Target, the MGS-like domain of the carbamoyl phosphate synthase large chain from Streptomyces coelicolor: GPLPTKGRAFISVANRDKRSMIFPARELVAHGFELMATSGTAEVLKRNGINATVVRKQSEGTGPNGEKTIVQLIHDGEVDLIVNTPYGTSGRLDGYDIRTAAVARSVPCLTTVQALAAAVQGIDALNHGDVGVRSLQEHAAFLIAA

Starting design, a 91-residue minibinder: SRRAEEFSREELEFLAASLRVLFAHDPRFRPLYEIFRGDEEKIIRFVESLLEEPPLGPYLVLGVGYAVTINPEFSEAVSSSLWERLRRAVR

Backbone model:
Amino acid sequence: GPLPTKGRAFISVANRDKRSMIFPARELVAHGFELMATSGTAEVLKRNGINATVVRKQSEGTGPNGEKTIVQLIHDGEVDLIVNTPYGTSGRLDGYDIRTAAVARSVPCLTTVQALAAAVQGIDALNHGDVGVRSLQEHAAFLIAA
Amino acid sequence: SRRAEEFSREELEFLAASLRVLFAHDPRFRPLYEIFRGDEEKIIRFVESLLEEPPLGPYLVLGVGYAVTINPEFSEAVSSSLWERLRRAVR
């Protein structure tokens, strides 16, 4: 499916990425995204003034009051964008389940902070720039005609 | 062009592949997929031309973001060096 310019974004990043994801995450909120995150990521976001709804990892299972995991939320259509930079054996296994669900539901899944930063800049161009898909199409047509 | 010369052939091929993924999978860009279908050299030349047109450069960045969504191998291929040079080139 198309790369979204607003909606609900899930963020769960490895510890080494927690500092570097702050600026791009703030930019997602500025574009109109509501954030969801696993507890560790949400804690860092909150300390930096960014609110995110805490969501359970797949490995944590359904909560005692029926709280859904991220994989359940993806399958239920509740997630428009995923940022997941897993590390280590446990992180890689959780990341696999997230990416598998994302593919099944055609939800974009960004797996590095650099990819997130790239996507945010692209979304900004789509939302605020003078440049649109039509301008890109016109440029391509001009190049082909030459 | 001076900007395109800052990228190796392999890096230009990566950027071209990422644009192809974007064009194939985002309905907003589907007409561009048809324009470049079956012609790798044309899309590489397109990448080079986008690097020389600053207002269009952000689409290269968007292509990378989309490609990593579709295939984790694209996510693994985006180095900090490539990212920093791309950001600088399209700023």

The site is largely helical and nonpolar. On one side, target L136, H139, A140, L143 and I144 meet binder helices 3 and 4. On the other, target L110, A115, A118, G122 and L126 form a surface bordered by polar T111, Q114 and Q121, facing binder helices 5 to 7.

All structures and outcomes here are computed predictions, not laboratory measurements.

## Step 1: Helix 7

What does the binder replacement W83→S do?

Prediction: The modelled interface improves greatly, making this the running best. Tryptophan rests against target Q114, A117, A118 and Q121, whereas serine only grazes A118 and Q121. Binder V68 now reaches target A118, and binder E76 hydrogen-bonds to target T111. Removing the bulky ring may let neighbouring residues settle closer.

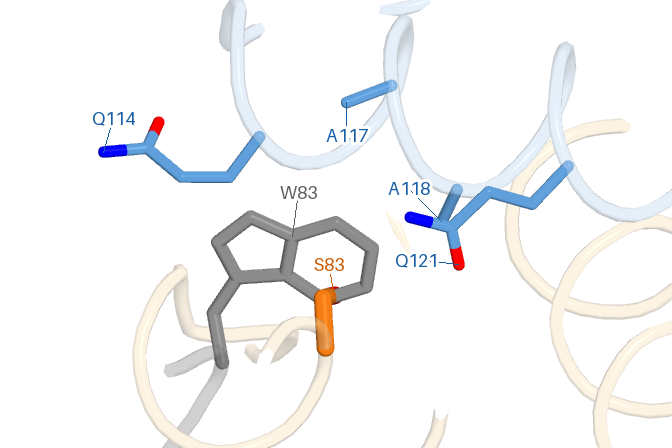
W83→S beside target Q114, A117, A118 and Q121, with the old side chain gray, the new one orange and the target blue. Here and below, any dashes link polar atoms that lie close in one sampled model; some don't hold up in repeat predictions, and the text doesn't count them.

## Step 2: Helices 4 and 5

How does L50→M/Y59→M/L62→N fare?

Prediction: It scores far below the running best and is dropped. Beforehand, these residues cover target L126, V131 and L136, and binder Y59 hydrogen-bonds to the backbone of target G132. The variant cannot be placed reliably. Losing the tyrosine and bringing a polar amide to a nonpolar patch are plausible causes, but neither is isolated.

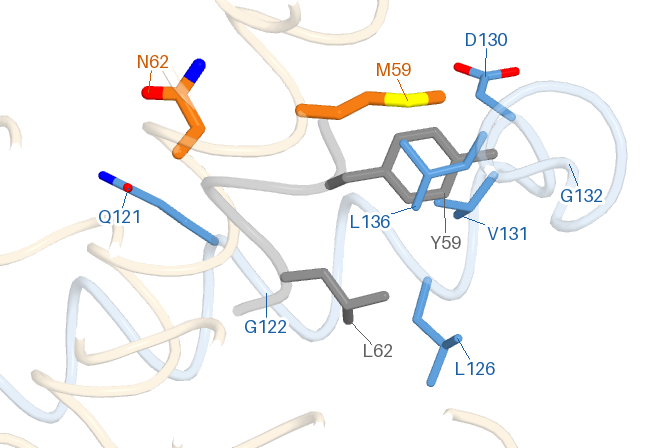
Y59→M/L62→N laid onto the earlier pose, near target L126, V131, G132 and L136.

## Step 3: Helix 5

What about Y59→L alone?

Prediction: It is expected to hurt, so tyrosine stays. Leucine still meets target L136 but gives up V131 and G132, including the backbone hydrogen bond. Binder F23 and F46 also lose touch with target L136. The position seems to need tyrosine's reach and hydroxyl as well as its nonpolar surface.

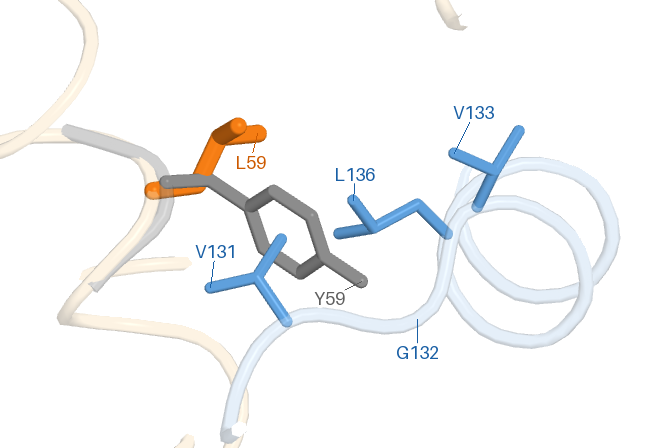
Y59→L with target V131, G132, V133 and L136.

## Step 4: Helix 7

Does reversing a charge with R87→E matter?

Prediction: Predicted binding is essentially unchanged, and arginine remains. Either side chain lies against target Q121, whose neutral amide probably has little preference between the charges.

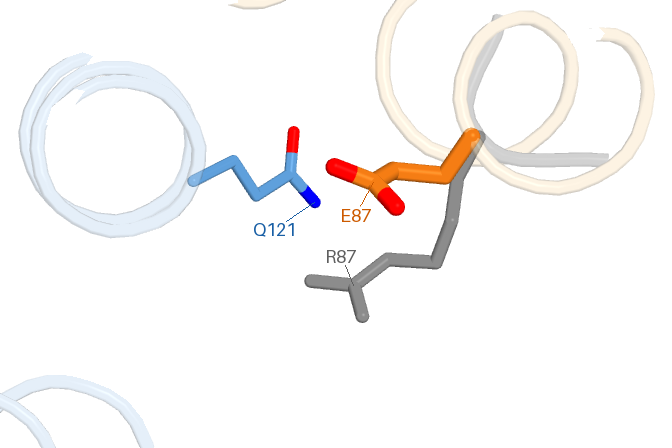
R87→E next to target Q121.

## Step 5: Helix 6

What follows from S75→N?

Prediction: It is predicted to strengthen binding and joins the running best. Asparagine keeps the hydrogen bond to the backbone of target T111, and its own backbone still bonds to target T112. It loses serine's bond to the T111 side chain but adds packing on target A115. The longer amide appears to link the polar loop with the adjacent helix. Elsewhere, binder Y59 gains a bond to the backbone of target V131, and binder V61 meets target A125.

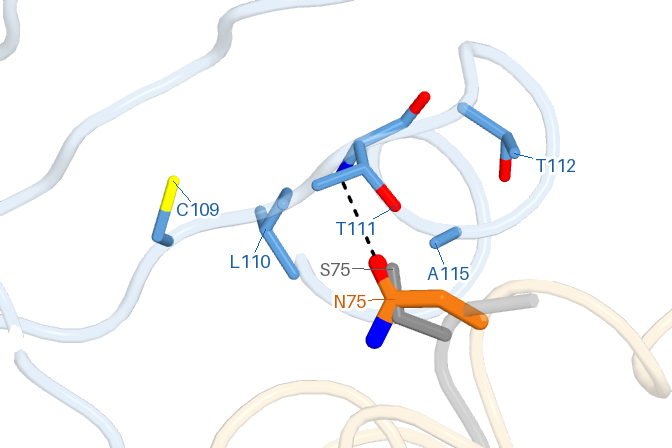
S75→N among target L110, T111, T112 and A115.

## Step 6: Helices 3 and 4 and a loop

What is the effect of P31→T/K42→L/V78→Q?

Prediction: The modelled interface deteriorates sharply, and none is kept. Binder positions 31 and 42 loosen their contact with target Q137 and I144, respectively. Glutamine at 78 retains target Q114 but loses A115, while binder N75 loses its bond to target T112. Both ends of the interface seem to suffer, so no single replacement can be blamed.

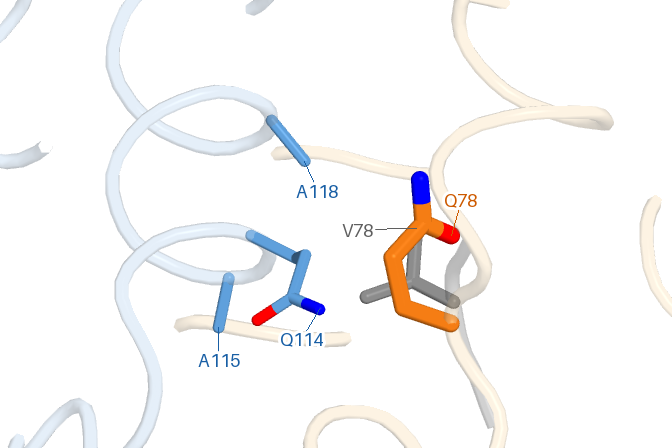
V78→Q facing target Q114, A115 and A118.

## Step 7: Helix 6

How does N75→L compare with the running best?

Prediction: It scores far below, so asparagine stays. Leucine leans on target L110, but the hydrogen bonds to T111 and T112 disappear, as does the contact with A115. Since the side chains are similar in size, and serine also makes such bonds, polarity is probably what matters.

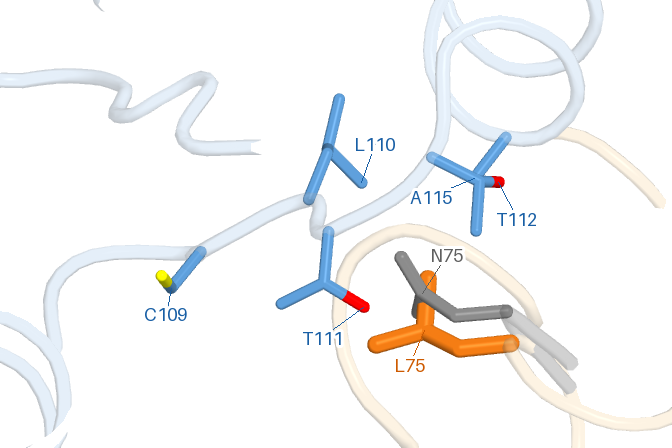
N75→L with target L110, T111, T112 and A115.

## Step 8: Helix 7

What happens when S83→W restores the tryptophan?

Prediction: Predicted binding is greatly reduced, and serine is retained. The ring covers target A117, A118 and Q121, far more than serine does, yet binder V68 loses target A118 and binder N75 loses its bond to target T112. This mirrors step 1, suggesting that bulk here displaces more useful contacts.

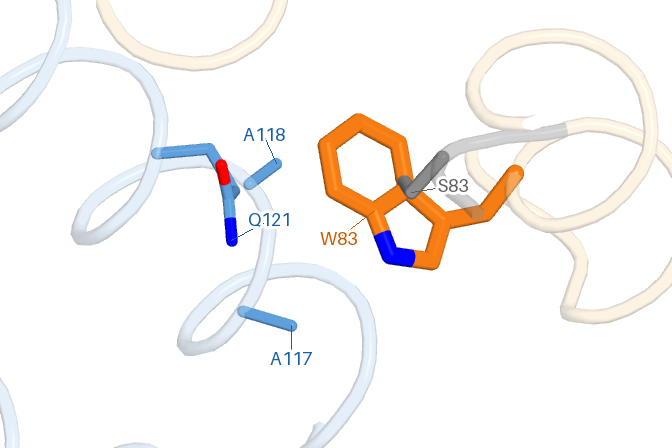
S83→W against target A117, A118 and Q121.

## Step 9: Helices 3 and 5

Where does F29→W/L62→S/V64→A lead?

Prediction: It is predicted to weaken binding severely and is discarded. In the running best, binder F29 lies on target V133 and L136, binder L62 on target L126, and binder V64 just brushes target A118. No dependable arrangement emerges for the variant. Crowding at 29 or lost nonpolar surface on helix 5 could be responsible.

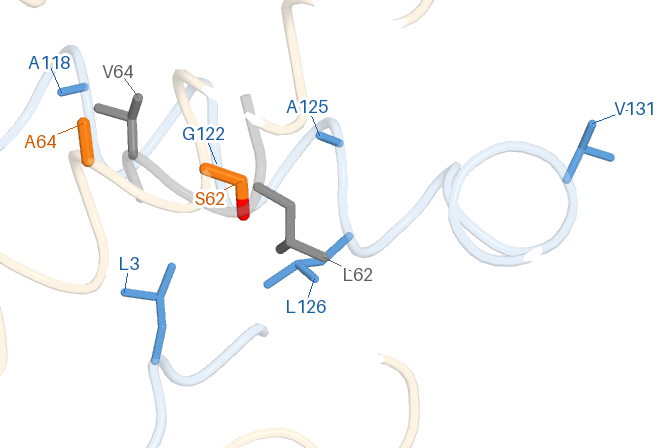
L62→S/V64→A near target A118, G122, A125 and L126.

## Step 10: Helices 3 and 5

What does I35→R/L56→F/T69→S do?

Prediction: It scores about level with the running best, which stands. Arginine keeps target I144 and adds A141, while phenylalanine extends from target H139 to S135 and L136. Serine retains only a faint version of threonine's contact with target L3. Gains and losses may cancel, or each may matter little.

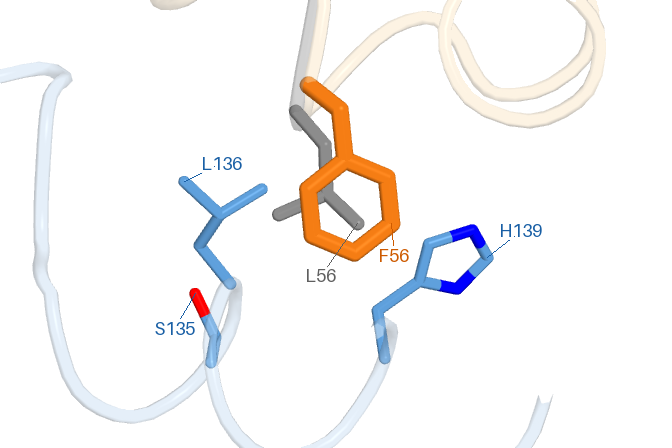
L56→F beside target S135, L136 and H139.

## Step 11: Helix 3

How does the interface respond to L32→Y?

Prediction: The modelled interface deteriorates greatly, so leucine stays. Leucine fits against target L136 and Q137, whereas the tyrosine variant finds no convincing position on the target. A longer, rigid ring may not fit between the helices.

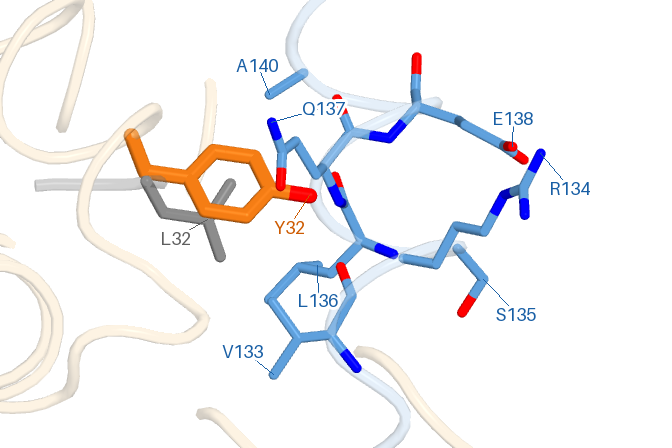
L32→Y laid onto the earlier pose, near target V133, L136, Q137 and A140.

## Step 12: Helix 5

What comes of G65→M?

Prediction: It is expected to hurt badly, and glycine remains. Glycine sits just within reach of target L3, A118, A119 and G122; with methionine, the binder's placement becomes uncertain. The lack of a side chain probably lets helix 5 approach closely, so light contact need not mean spare room.

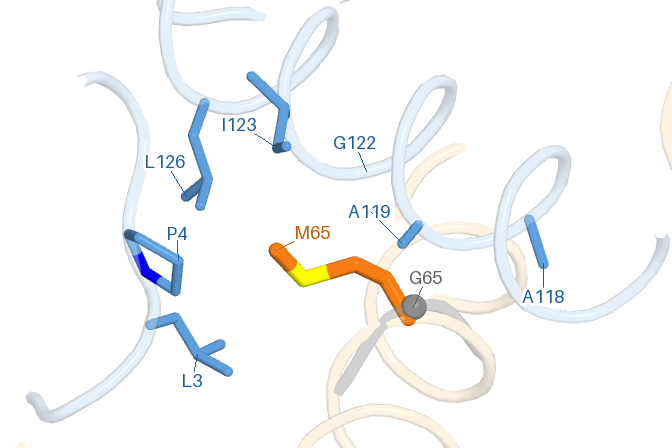
G65→M among target L3, A118, A119 and G122.

## Step 13: Helix 5

And V68→Y, one turn along?

Prediction: Predicted binding is much reduced, so valine is kept. Valine nestles among target L110, A115, A118 and A119, while tyrosine yields no trustworthy complex. This alanine-rich surface likely suits a compact nonpolar group and cannot accommodate the ring.

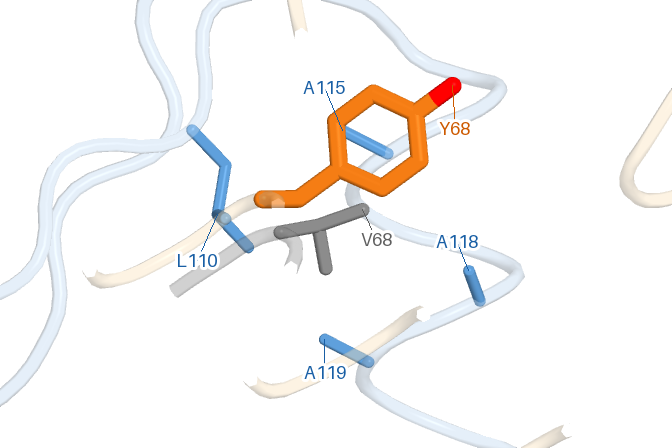
V68→Y facing target L110, A115, A118 and A119.

## Step 14: Helix 6

Does removing a charge with E76→Q matter?

Prediction: The score is about the same, and glutamate stays. Both side chains only skim target T111 and T112, suggesting that this charge contributes little in the running best.

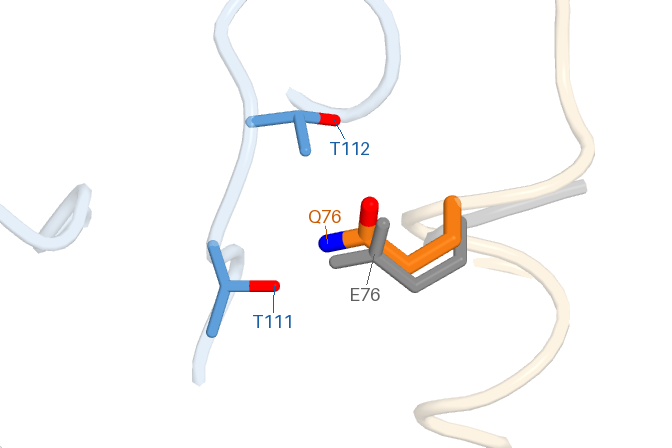
E76→Q near target T111 and T112.

## Step 15: The loop after helix 6

How does V78→F fare?

Prediction: It is predicted to weaken binding and is not adopted. Valine touches target Q114 and A115. Phenylalanine trades A115 for A118 and hydrogen-bonds to Q114 through its own backbone. However, binder V68 loses target A118 and A119, so the ring may compete for that surface, much as tryptophan at 83 seems to.

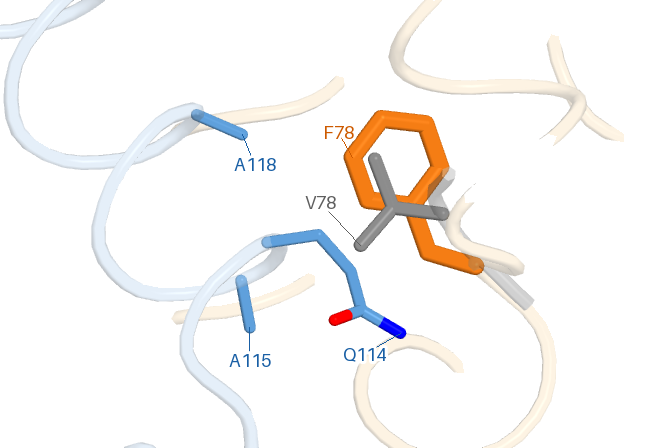
V78→F with target Q114, A115 and A118.

## Step 16: Helices 3 and 4

What is the effect of F29→M/R45→Y/F46→L?

Prediction: Predicted binding is roughly unchanged, and the running best stands. Methionine preserves the contacts with target V133 and L136. Binder F46 spans target L136, H139, A140 and L143, whereas leucine merely grazes H139 and L143. Tyrosine at 45 reaches target L143, where arginine has no steady contact, and may offset that loss.

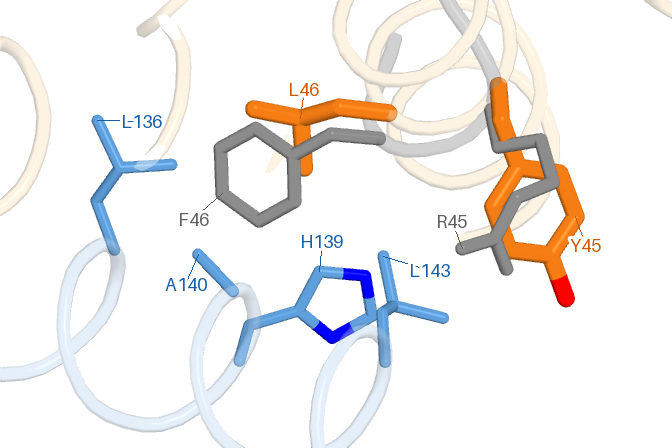
R45→Y/F46→L beside target L136, H139, A140 and L143.

## Step 17: Helix 3

What happens with I35→D?

Prediction: It is expected neither to help nor to hurt, and isoleucine remains. Aspartate touches target I144 as isoleucine does. With arginine also tolerated in step 10, this position is probably exposed enough for either charge to stay in water.

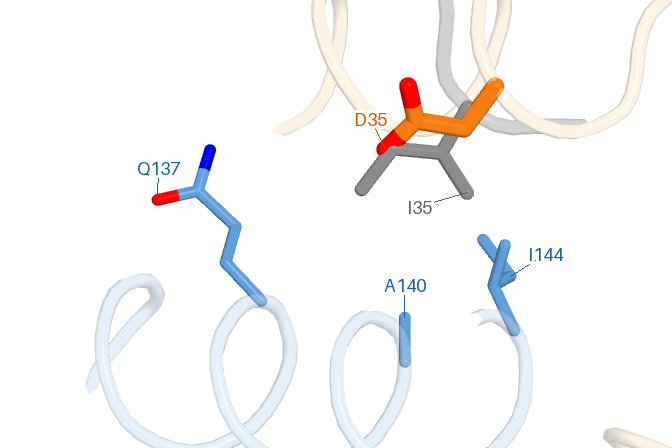
I35→D near target Q137, A140 and I144.

## Step 18: Helices 3, 5 and 7

What follows from R28→E/P58→K/S80→A?

Prediction: The modelled interface improves, and all three are carried forward. Proline hardly reaches target A125, whereas lysine hydrogen-bonds to the backbone of target H128 and V131. Glutamate at 28 sits more firmly on target V133 than arginine does, and position 80 stays at the fringe of target Q114. Lysine's long amine suits exposed loop carbonyls and may explain the gain, though it is not tested alone.

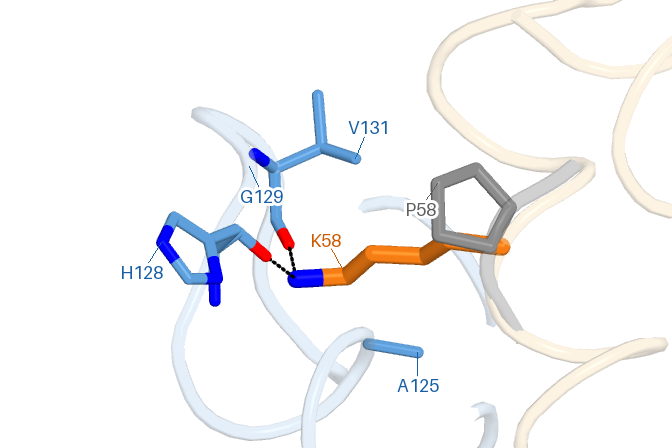
P58→K with target A125, H128, G129 and V131.

## The overall best

The design from step 18, carrying R28→E/P58→K/S75→N/S80→A/W83→S, is the overall best. It scores far above the start, and its interface is confidently predicted.

Its sequence: SRRAEEFSREELEFLAASLRVLFAHDPEFRPLYEIFRGDEEKIIRFVESLLEEPPLGKYLVLGVGYAVTINPEFNEAVSASLSERLRRAVR

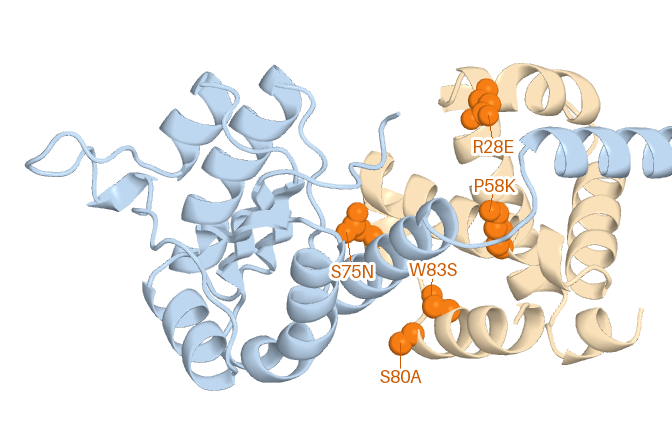
The final complex, with the target pale blue, the binder pale orange and side chains that differ from the start as orange spheres.

## What does this target want from a binder?

The predictions favor a close, compact fit over target A115, A118 and A119: glycine at binder position 65, valine at 68 and 78, and a small residue such as serine at 83. Around target L136, they favor nonpolar packing, with leucine at binder position 32 alongside F29, F46 and L50, although 29 and 46 tolerate a joint change with 45.

Along the target's loops, they favor side chains that hydrogen-bond to backbone. Binder Y59 serves target V131 to V133, binder N75 serves target T111, and, with less certain benefit, binder K58 serves target H128 and V131. Charge appears to matter little at binder positions 35, 76 and 87.

The replacements expected to hurt are leucine at 59 or 75 and added bulk at 32, 65, 68, 78 or 83. Even a larger side chain that makes new contacts can cost its neighbours theirs.